Scientist: The target is a DUF5133 domain-containing protein from Streptomyces: MLVPDPKVVRQLLTRYATLRIAHAEQETPQTARGLTEVSDALCTLMGESRILDAITAADEVLLAASRTARARTGRVPDTGEEHSLSLAV

The starting antibody Fv, numbered sequentially along each chain, is: VH: QVQLVQSEAEVKKPGSSVKVSCKASGGSSSNYAISWVRQAPGQGLEWMGGIILSRGTANYAQKFQGRVTITADKSTSTAYMELSSLRSEDTAVYYCAREVHLYGGVGWSVMLYWGQGTLVTVSS VL: DIQMTQSPSSLSASVGDRVTITCRASQSVSIFLNWYQQKPGKAPKLLIYATSNLYSGVPSRFSGSGSGTDFTLTISSLQPEDFATYYCQQNYGSPGTFGQGTKVEIK

A model of the two together, with the target as the first chain:
């Protein structure tokens, strides 16, 4: 699949965000496992090895699918001071 | 049961400083930031700055650069916001909020838990 | 900074009415727009995250839509407890910025 289905991409991003909120409210084995599973699914779908890269690629798919002009952002950190500790959750 | 408890209301004179505390308890110990948002009477929400507790790294809104200092004490899970050279227009309720980063790193967050607010009144 | 402009500044509506609040960004924020509800004397509460996702416990009469620069919060059937001020917030660019707020009054 050269370009992932935007509906699937949005569903996975939504699940990831929802699990991040649930895990922040209460850490459980279930939320931790869910985050790992969705992170792996996003990485596989987007063809990326790191969750931050997968999320950036997913954002580009959603922007391209909308009827608005494409926008680029500093969502991918350019400074190098962004740490990936939050992604390992 | 994430809770953010802020210090009590203060009355200050122009030209002085105020330091508001925000003690966090409960919730996940993983990645989060404490942001400071103020609200003048009858006005909207204004972001002042924030700090990542685990790193101690603070960022400030340009409007407040040079007047605001945000710090944290990891051992007590407490963040502090100090605003100097107070003026009457600094009269506001000052909120702290715990950000949850939806996608890690800086950006893409929600202010999920808010403190009760601290009224700072600046008057002669 | 990315400017967020809400409209209207205030509105009055009857219980049962459909209410629509708009939020416009000065540049694209993709889907990264949150909505908060604030009742008098209380801190804001998260209502909707990432444009259209309802936070836990938020009634289904609330919905969000949009992308890029134009976003909408809709209350399909206004209830007395929905009297509040609503704020959009973008968190796509740094710093995250709030709209000016929309006060919803019940007739």

Colleague: Every structure and binding effect we discuss is computed, not measured.

Scientist: Light-chain Y92→D replaces a tyrosine grazing target D59, L63 and R72. Is it predicted to bind less well than the starting baseline?

Colleague: No, comparable binding is predicted, so the baseline stays. The pose shifts, and the aspartate only brushes target R75.

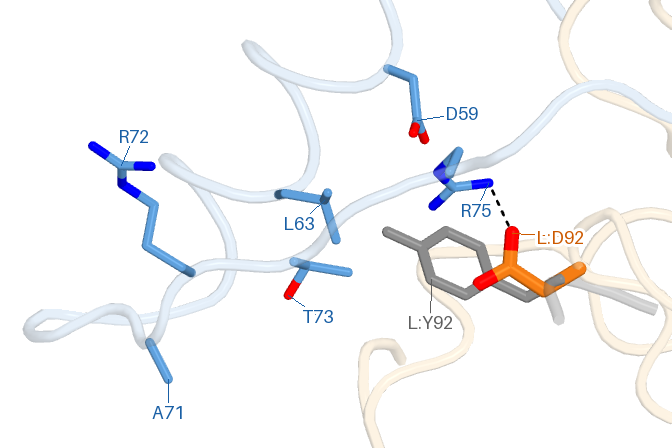
Light-chain Y92→D, old side chain gray and new orange, with target D59, L63, R72 and R75 in blue. In every panel, a dashed line is a polar contact in that particular model; some don't hold up in repeat predictions, and the text doesn't count them.

Scientist: Heavy-chain G105 lightly contacts target H83. Would G105→W be preferred?

Colleague: No, neither is predicted to bind better. Tryptophan rests against target G80 in a shifted pose, without evident benefit.

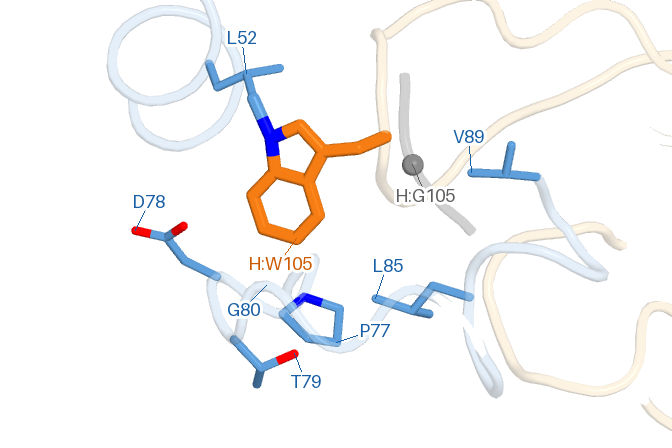
Heavy-chain G105→W with target L52, G80 and L85.

Scientist: Take heavy-chain Y103→Q and W108→Q with light-chain S28→F and N91→H. Only Y103 has steady contacts, with target L13, Y16 and I55. Does this variant retain less computed affinity?

Colleague: No, predicted affinity is similar. Heavy-chain Q103 keeps target I55, while light-chain F28 reaches target L62, L63 and S66. Gains may offset losses.

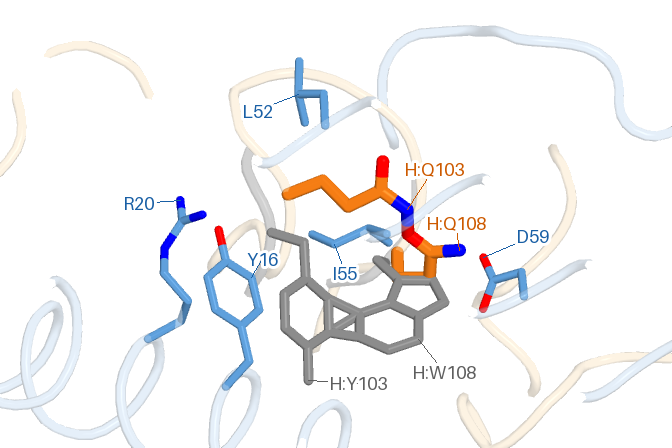
Heavy-chain Y103→Q and W108→Q with target Y16, I55 and D59, the old binder overlaid on the new pose.

Scientist: Light-chain framework Y49 lies against target A17, T18 and I21, hydrogen-bonding to T18. Is Y49→S expected to weaken binding?

Colleague: No, comparable binding is expected. Serine just grazes target I21, but light-chain N53 picks up a bond to target T18, perhaps compensating.

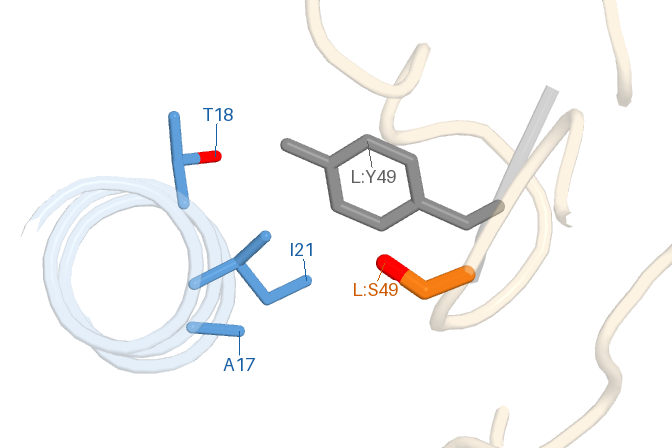
Light-chain Y49→S with target A17, T18 and I21.

Scientist: Light-chain Y55, in CDR-L2, covers target I21 and E25 and hydrogen-bonds to E25. Would Y55→V be preferred?

Colleague: No, the baseline is predicted to bind better. The variant cannot be placed reliably; short, branched valine may fill this site poorly.

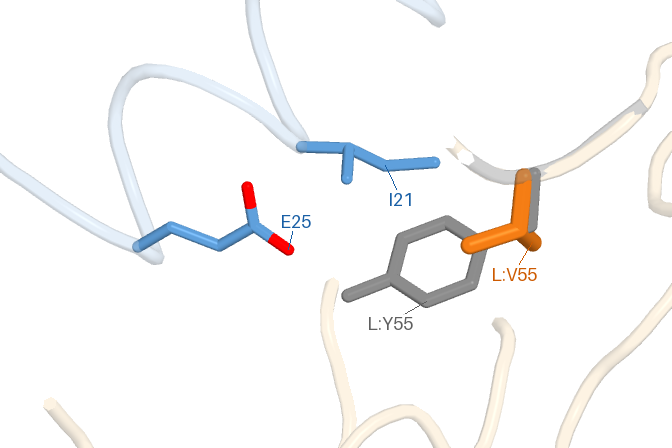
Light-chain Y55→V overlaid on the earlier pose, with target I21 and E25.

Scientist: Consider heavy-chain Y103→S and L112→M with light-chain S30→D and Y49→L. Besides those tyrosines' contacts, L112 touches target I21, while S30 hydrogen-bonds to target D59 and touches L63. Is less modelled affinity retained?

Colleague: Yes, less is predicted, with no dependable pose. Aspartate might repel target D59, but the changes cannot be separated.

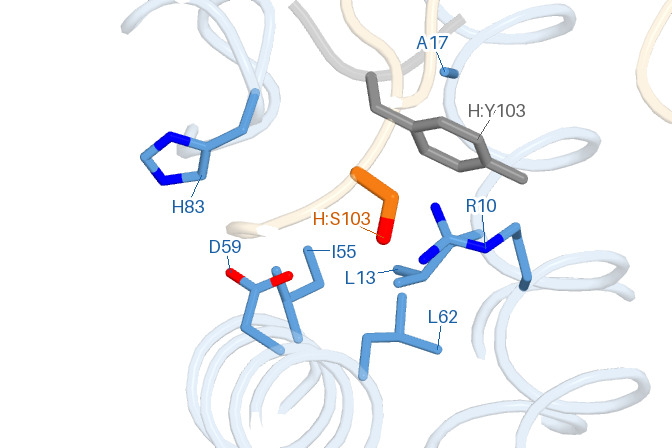
Heavy-chain Y103→S with target L13, A17 and I55.

Scientist: Heavy-chain G104→Q replaces a glycine brushing target R20, and light-chain Y55→F removes the hydroxyl bonded to target E25. Is this variant expected to bind less well?

Colleague: No, similar binding is predicted. Glutamine skims target R20 and L52, and phenylalanine skims I21. That hydrogen bond seems dispensable here.

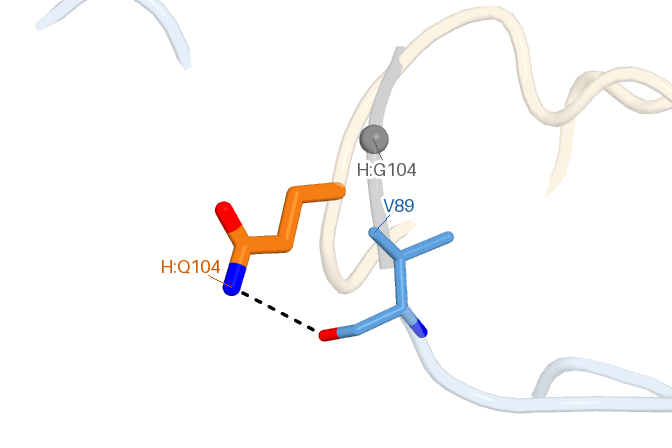
Heavy-chain G104→Q with target V89, the old binder overlaid on the new pose.

Scientist: Now light-chain Y55→F, N91→I and Y92→N join heavy-chain N31→K. Y55 and Y92 sit as before, N91 lacks steady contact, and N31 grazes target V89. Is this preferred?

Colleague: No, the baseline has better predicted binding. No reliable pose emerges to explain why.

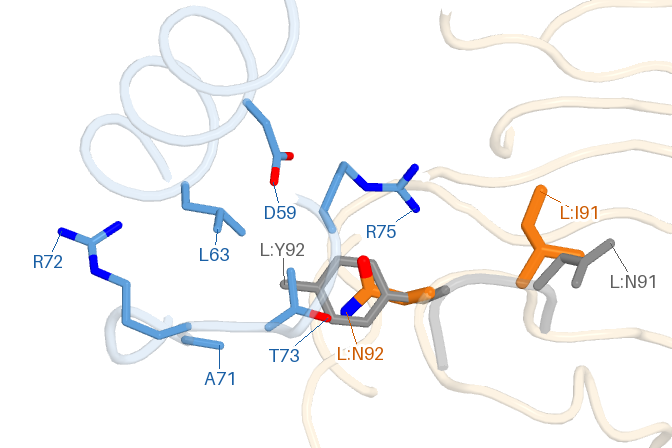
Light-chain Y92→N and N91→I overlaid on the earlier pose, with target D59, L63 and R72.

Scientist: Light-chain S30→T and Y92→R, in CDR-L1 and CDR-L3, both replace residues contacting target D59 and L63. Does the pair retain less computed affinity?

Colleague: No, it is predicted to hold far more, and becomes the baseline. Threonine keeps the bond to target D59 and contacts L62 as well as L63, while arginine forms a salt bridge with D59. As the pose shifts, light-chain I31 meets target L13. The extra methyl and complementary charge plausibly help, though neither is isolated.

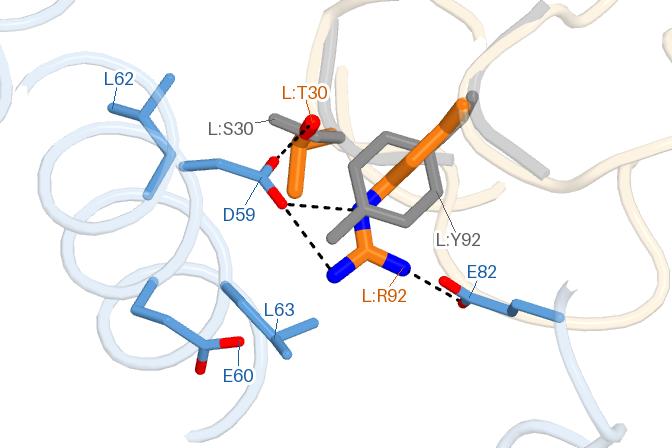
Light-chain Y92→R and S30→T with target D59, L62 and L63, the old binder overlaid on the new pose.

Scientist: Heavy-chain H101→Y and G104→E accompany light-chain F32→K and Y49→F. H101 has a backbone bond to target R20, and G104 grazes target R20, L52 and A88. F32 leans on target D59, and Y49 bonds to target T18. Is binding expected to weaken?

Colleague: Yes, predicted binding is weaker. Lysine gains a salt bridge with target D59, but the T18 bond disappears and heavy-chain Y103 leaves target L13. Those losses may outweigh the added charge pairing.

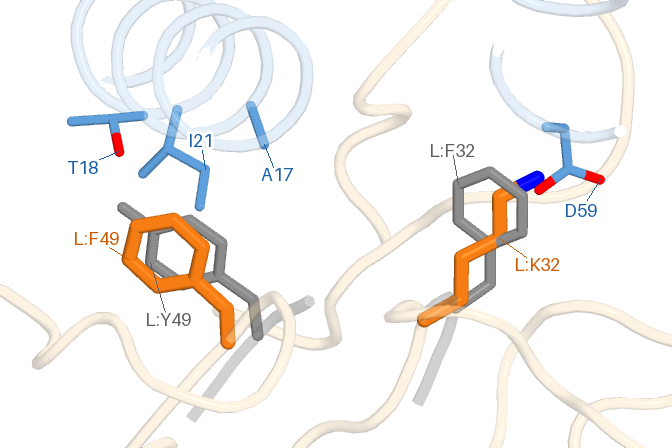
Light-chain Y49→F and F32→K with target A17, T18, I21 and D59.

Scientist: Take heavy-chain S29→I and Y103→H with light-chain Y55→L and G93→A. Only the tyrosines have steady contacts: Y103 with target L13, Y16 and I55, and Y55 with target I21 and E25. Is this preferred?

Colleague: No, modelled binding is about equal. Histidine moves to target I51 and L52, and leucine only brushes I21 and E25. Heavy-chain L102 gains target Y16 and I55, possibly compensating.

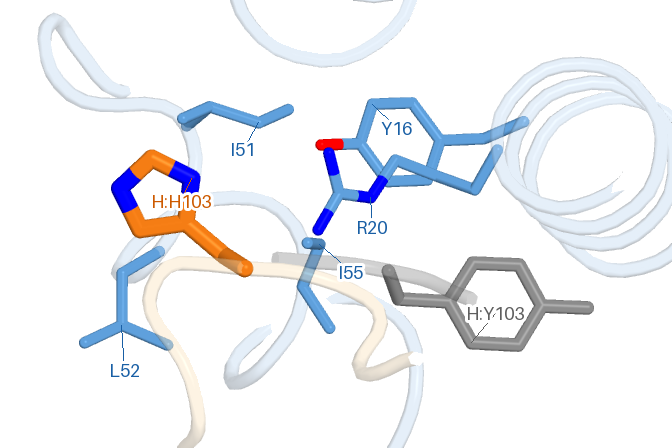
Heavy-chain Y103→H with target Y16, I51 and L52, the old binder overlaid on the new pose.

Scientist: Heavy-chain N31→D, I52→S and V106→A replace residues touching target V89, L87 and, faintly, S86. Alongside them, light-chain T51→A replaces one grazing target R10. Is less modelled affinity retained?

Colleague: No, more is predicted, and all four carry forward. The changed heavy-chain residues lose their contacts, while light-chain N53 settles against target T14. Perhaps holding the target's tail contributes little, but the contacts don't explain the gain.

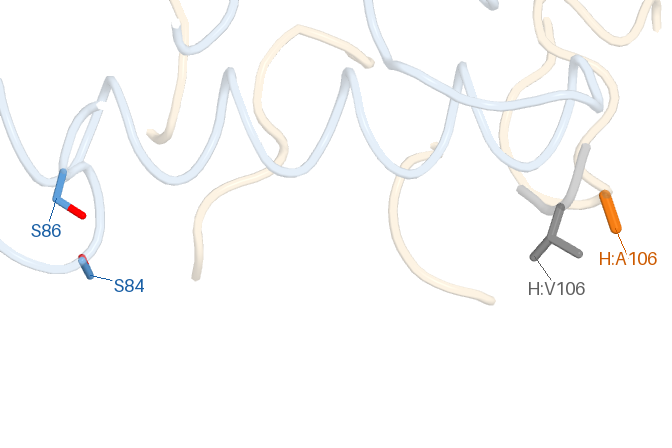
Heavy-chain V106→A with target S84 and S86.

Scientist: Heavy-chain L112 now touches target E25, which light-chain Y55 still hydrogen-bonds. Is L112→I with Y55→M expected to bind less well?

Colleague: Yes, it is predicted to bind more weakly. Both replacements contact target I21 and lose E25. Giving up both contacts together may be the cost.

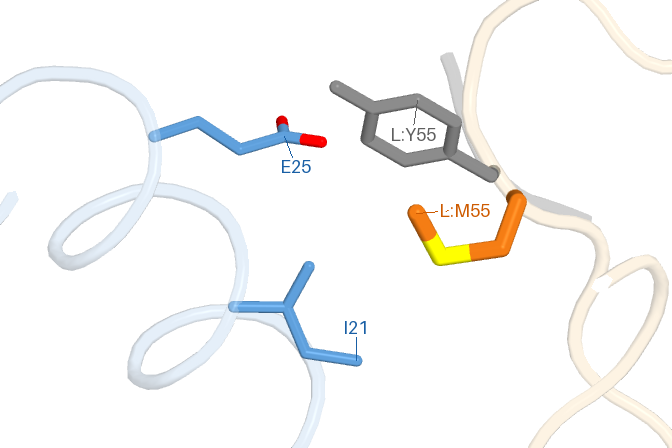
Light-chain Y55→M with target I21 and E25.

Scientist: Heavy-chain H101→D alters the residue bonded to target R20, and light-chain R92→Y replaces the salt-bridge partner of target D59. Is that pair preferred?

Colleague: No, the baseline is predicted to bind better. The backbone bond survives, and tyrosine hydrogen-bonds to target D59. Lost charge pairing is a likely cause, though the new aspartate could contribute.

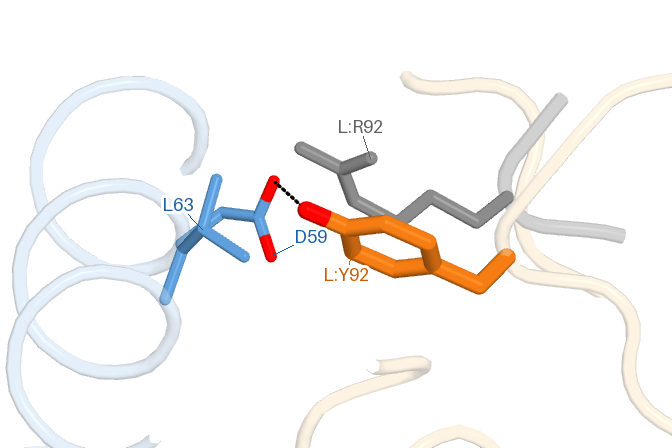
Light-chain R92→Y with target D59 and L63.

Scientist: Light-chain N53, in CDR-L2, rests on target T14. Does N53→A retain less predicted affinity?

Colleague: No, computed affinity rises, making this the baseline. Alanine scarcely reaches target T14, but heavy-chain L112 gains target I21 and heavy-chain Y113 hydrogen-bonds to target E25. A smaller side chain may let CDR-H3 seat better.

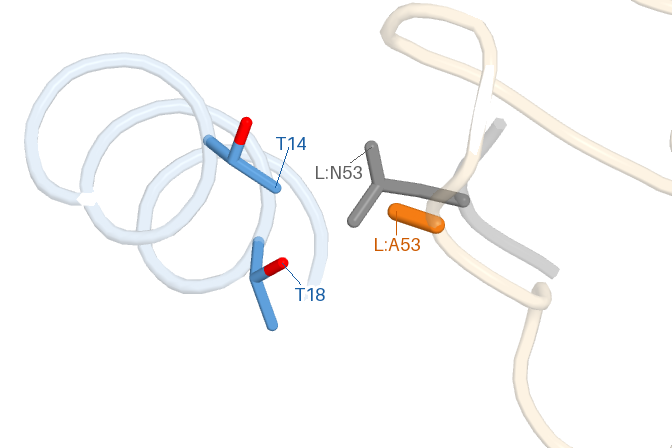
Light-chain N53→A with target T14 and T18.

Scientist: Heavy-chain Y113→R and light-chain T30→I replace hydrogen-bond partners of target E25 and D59, respectively. Is binding expected to weaken?

Colleague: Yes, that is the prediction. Both bonds vanish, and light-chain F32 and R92 lose their packing against target D59. Isoleucine still touches that carboxylate but has no hydroxyl to offer it, probably a poorer match.

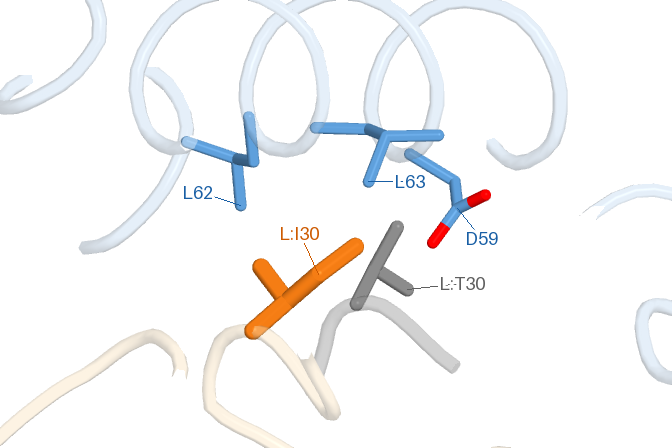
Light-chain T30→I with target D59, L62 and L63.

Scientist: Heavy-chain H101 bonds to target R20, and light-chain F32 leans on target D59. Would H101→N with F32→L be preferred?

Colleague: No, neither design is predicted to bind better. Leucine only grazes target D59, while the backbone bond to R20 persists, presumably because it needs no particular side chain.

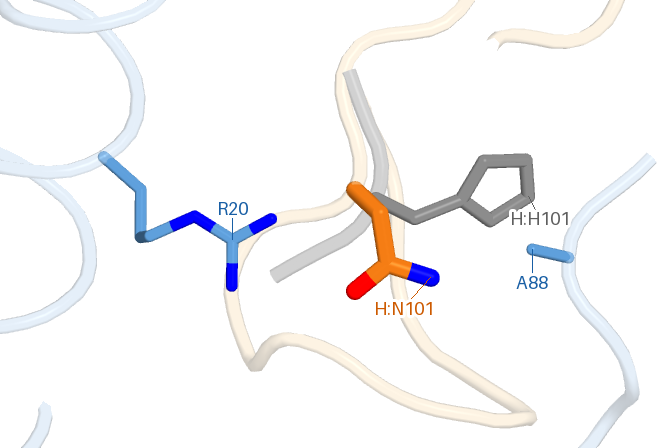
Heavy-chain H101→N with target R20 and A88.

Scientist: Heavy-chain L112 contacts target I21 and E25; light-chain T30 contacts target D59, L62 and L63. Does L112→I with T30→I retain less computed affinity?

Colleague: Yes, far less is predicted. The isoleucines keep the hydrophobic contacts but lose target E25 and D59, and packing by light-chain I31, F32 and R92 loosens. Both changes appear in other unfavorable variants, but never alone, so blame stays uncertain.

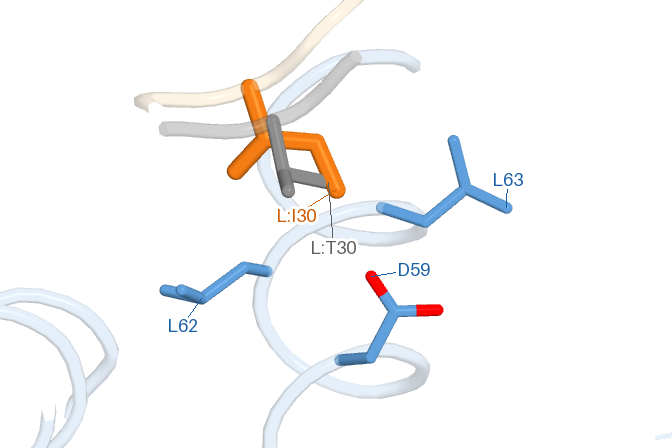
Light-chain T30→I with target D59, L62 and L63.

Scientist: Which design is best overall?

Colleague: The one carrying heavy-chain N31→D, I52→S and V106→A with light-chain S30→T, T51→A, N53→A and Y92→R. It has a confidently modelled interface and far better predicted binding than the start: VH: QVQLVQSEAEVKKPGSSVKVSCKASGGSSSDYAISWVRQAPGQGLEWMGGISLSRGTANYAQKFQGRVTITADKSTSTAYMELSSLRSEDTAVYYCAREVHLYGGAGWSVMLYWGQGTLVTVSS VL: DIQMTQSPSSLSASVGDRVTITCRASQSVTIFLNWYQQKPGKAPKLLIYAASALYSGVPSRFSGSGSGTDFTLTISSLQPEDFATYYCQQNRGSPGTFGQGTKVEIK

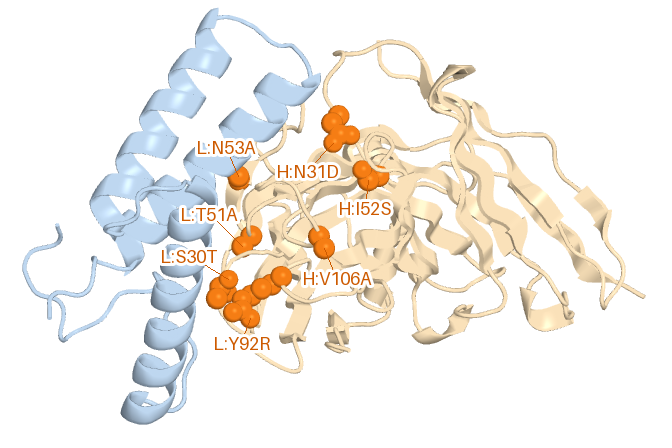
The final complex, target pale blue and binder pale orange, with changed side chains as orange spheres.

Scientist: What does this target want from a binder?

Colleague: The predictions favor hydrophobic cover along its helices, with polar partners for the acidic residues. At target D59, that means a small hydroxyl-bearing residue at light-chain 30 and arginine at light-chain 92. Around target A17, I21 and E25, heavy-chain L102, V110 and L112 supply aliphatic packing, while light-chain Y49 and Y55 and heavy-chain Y113 add hydrogen bonds. Heavy-chain H101 and L102 make backbone bonds to target R20, and aromatic heavy-chain Y103 and W108 cover target I55.

They also favor keeping light-chain 53 small and avoiding valine at light-chain 55. Less certainly, since these changes come in combinations, they disfavor isoleucine or aspartate at light-chain 30, isoleucine at heavy-chain 112, and giving up the salt bridge to target D59.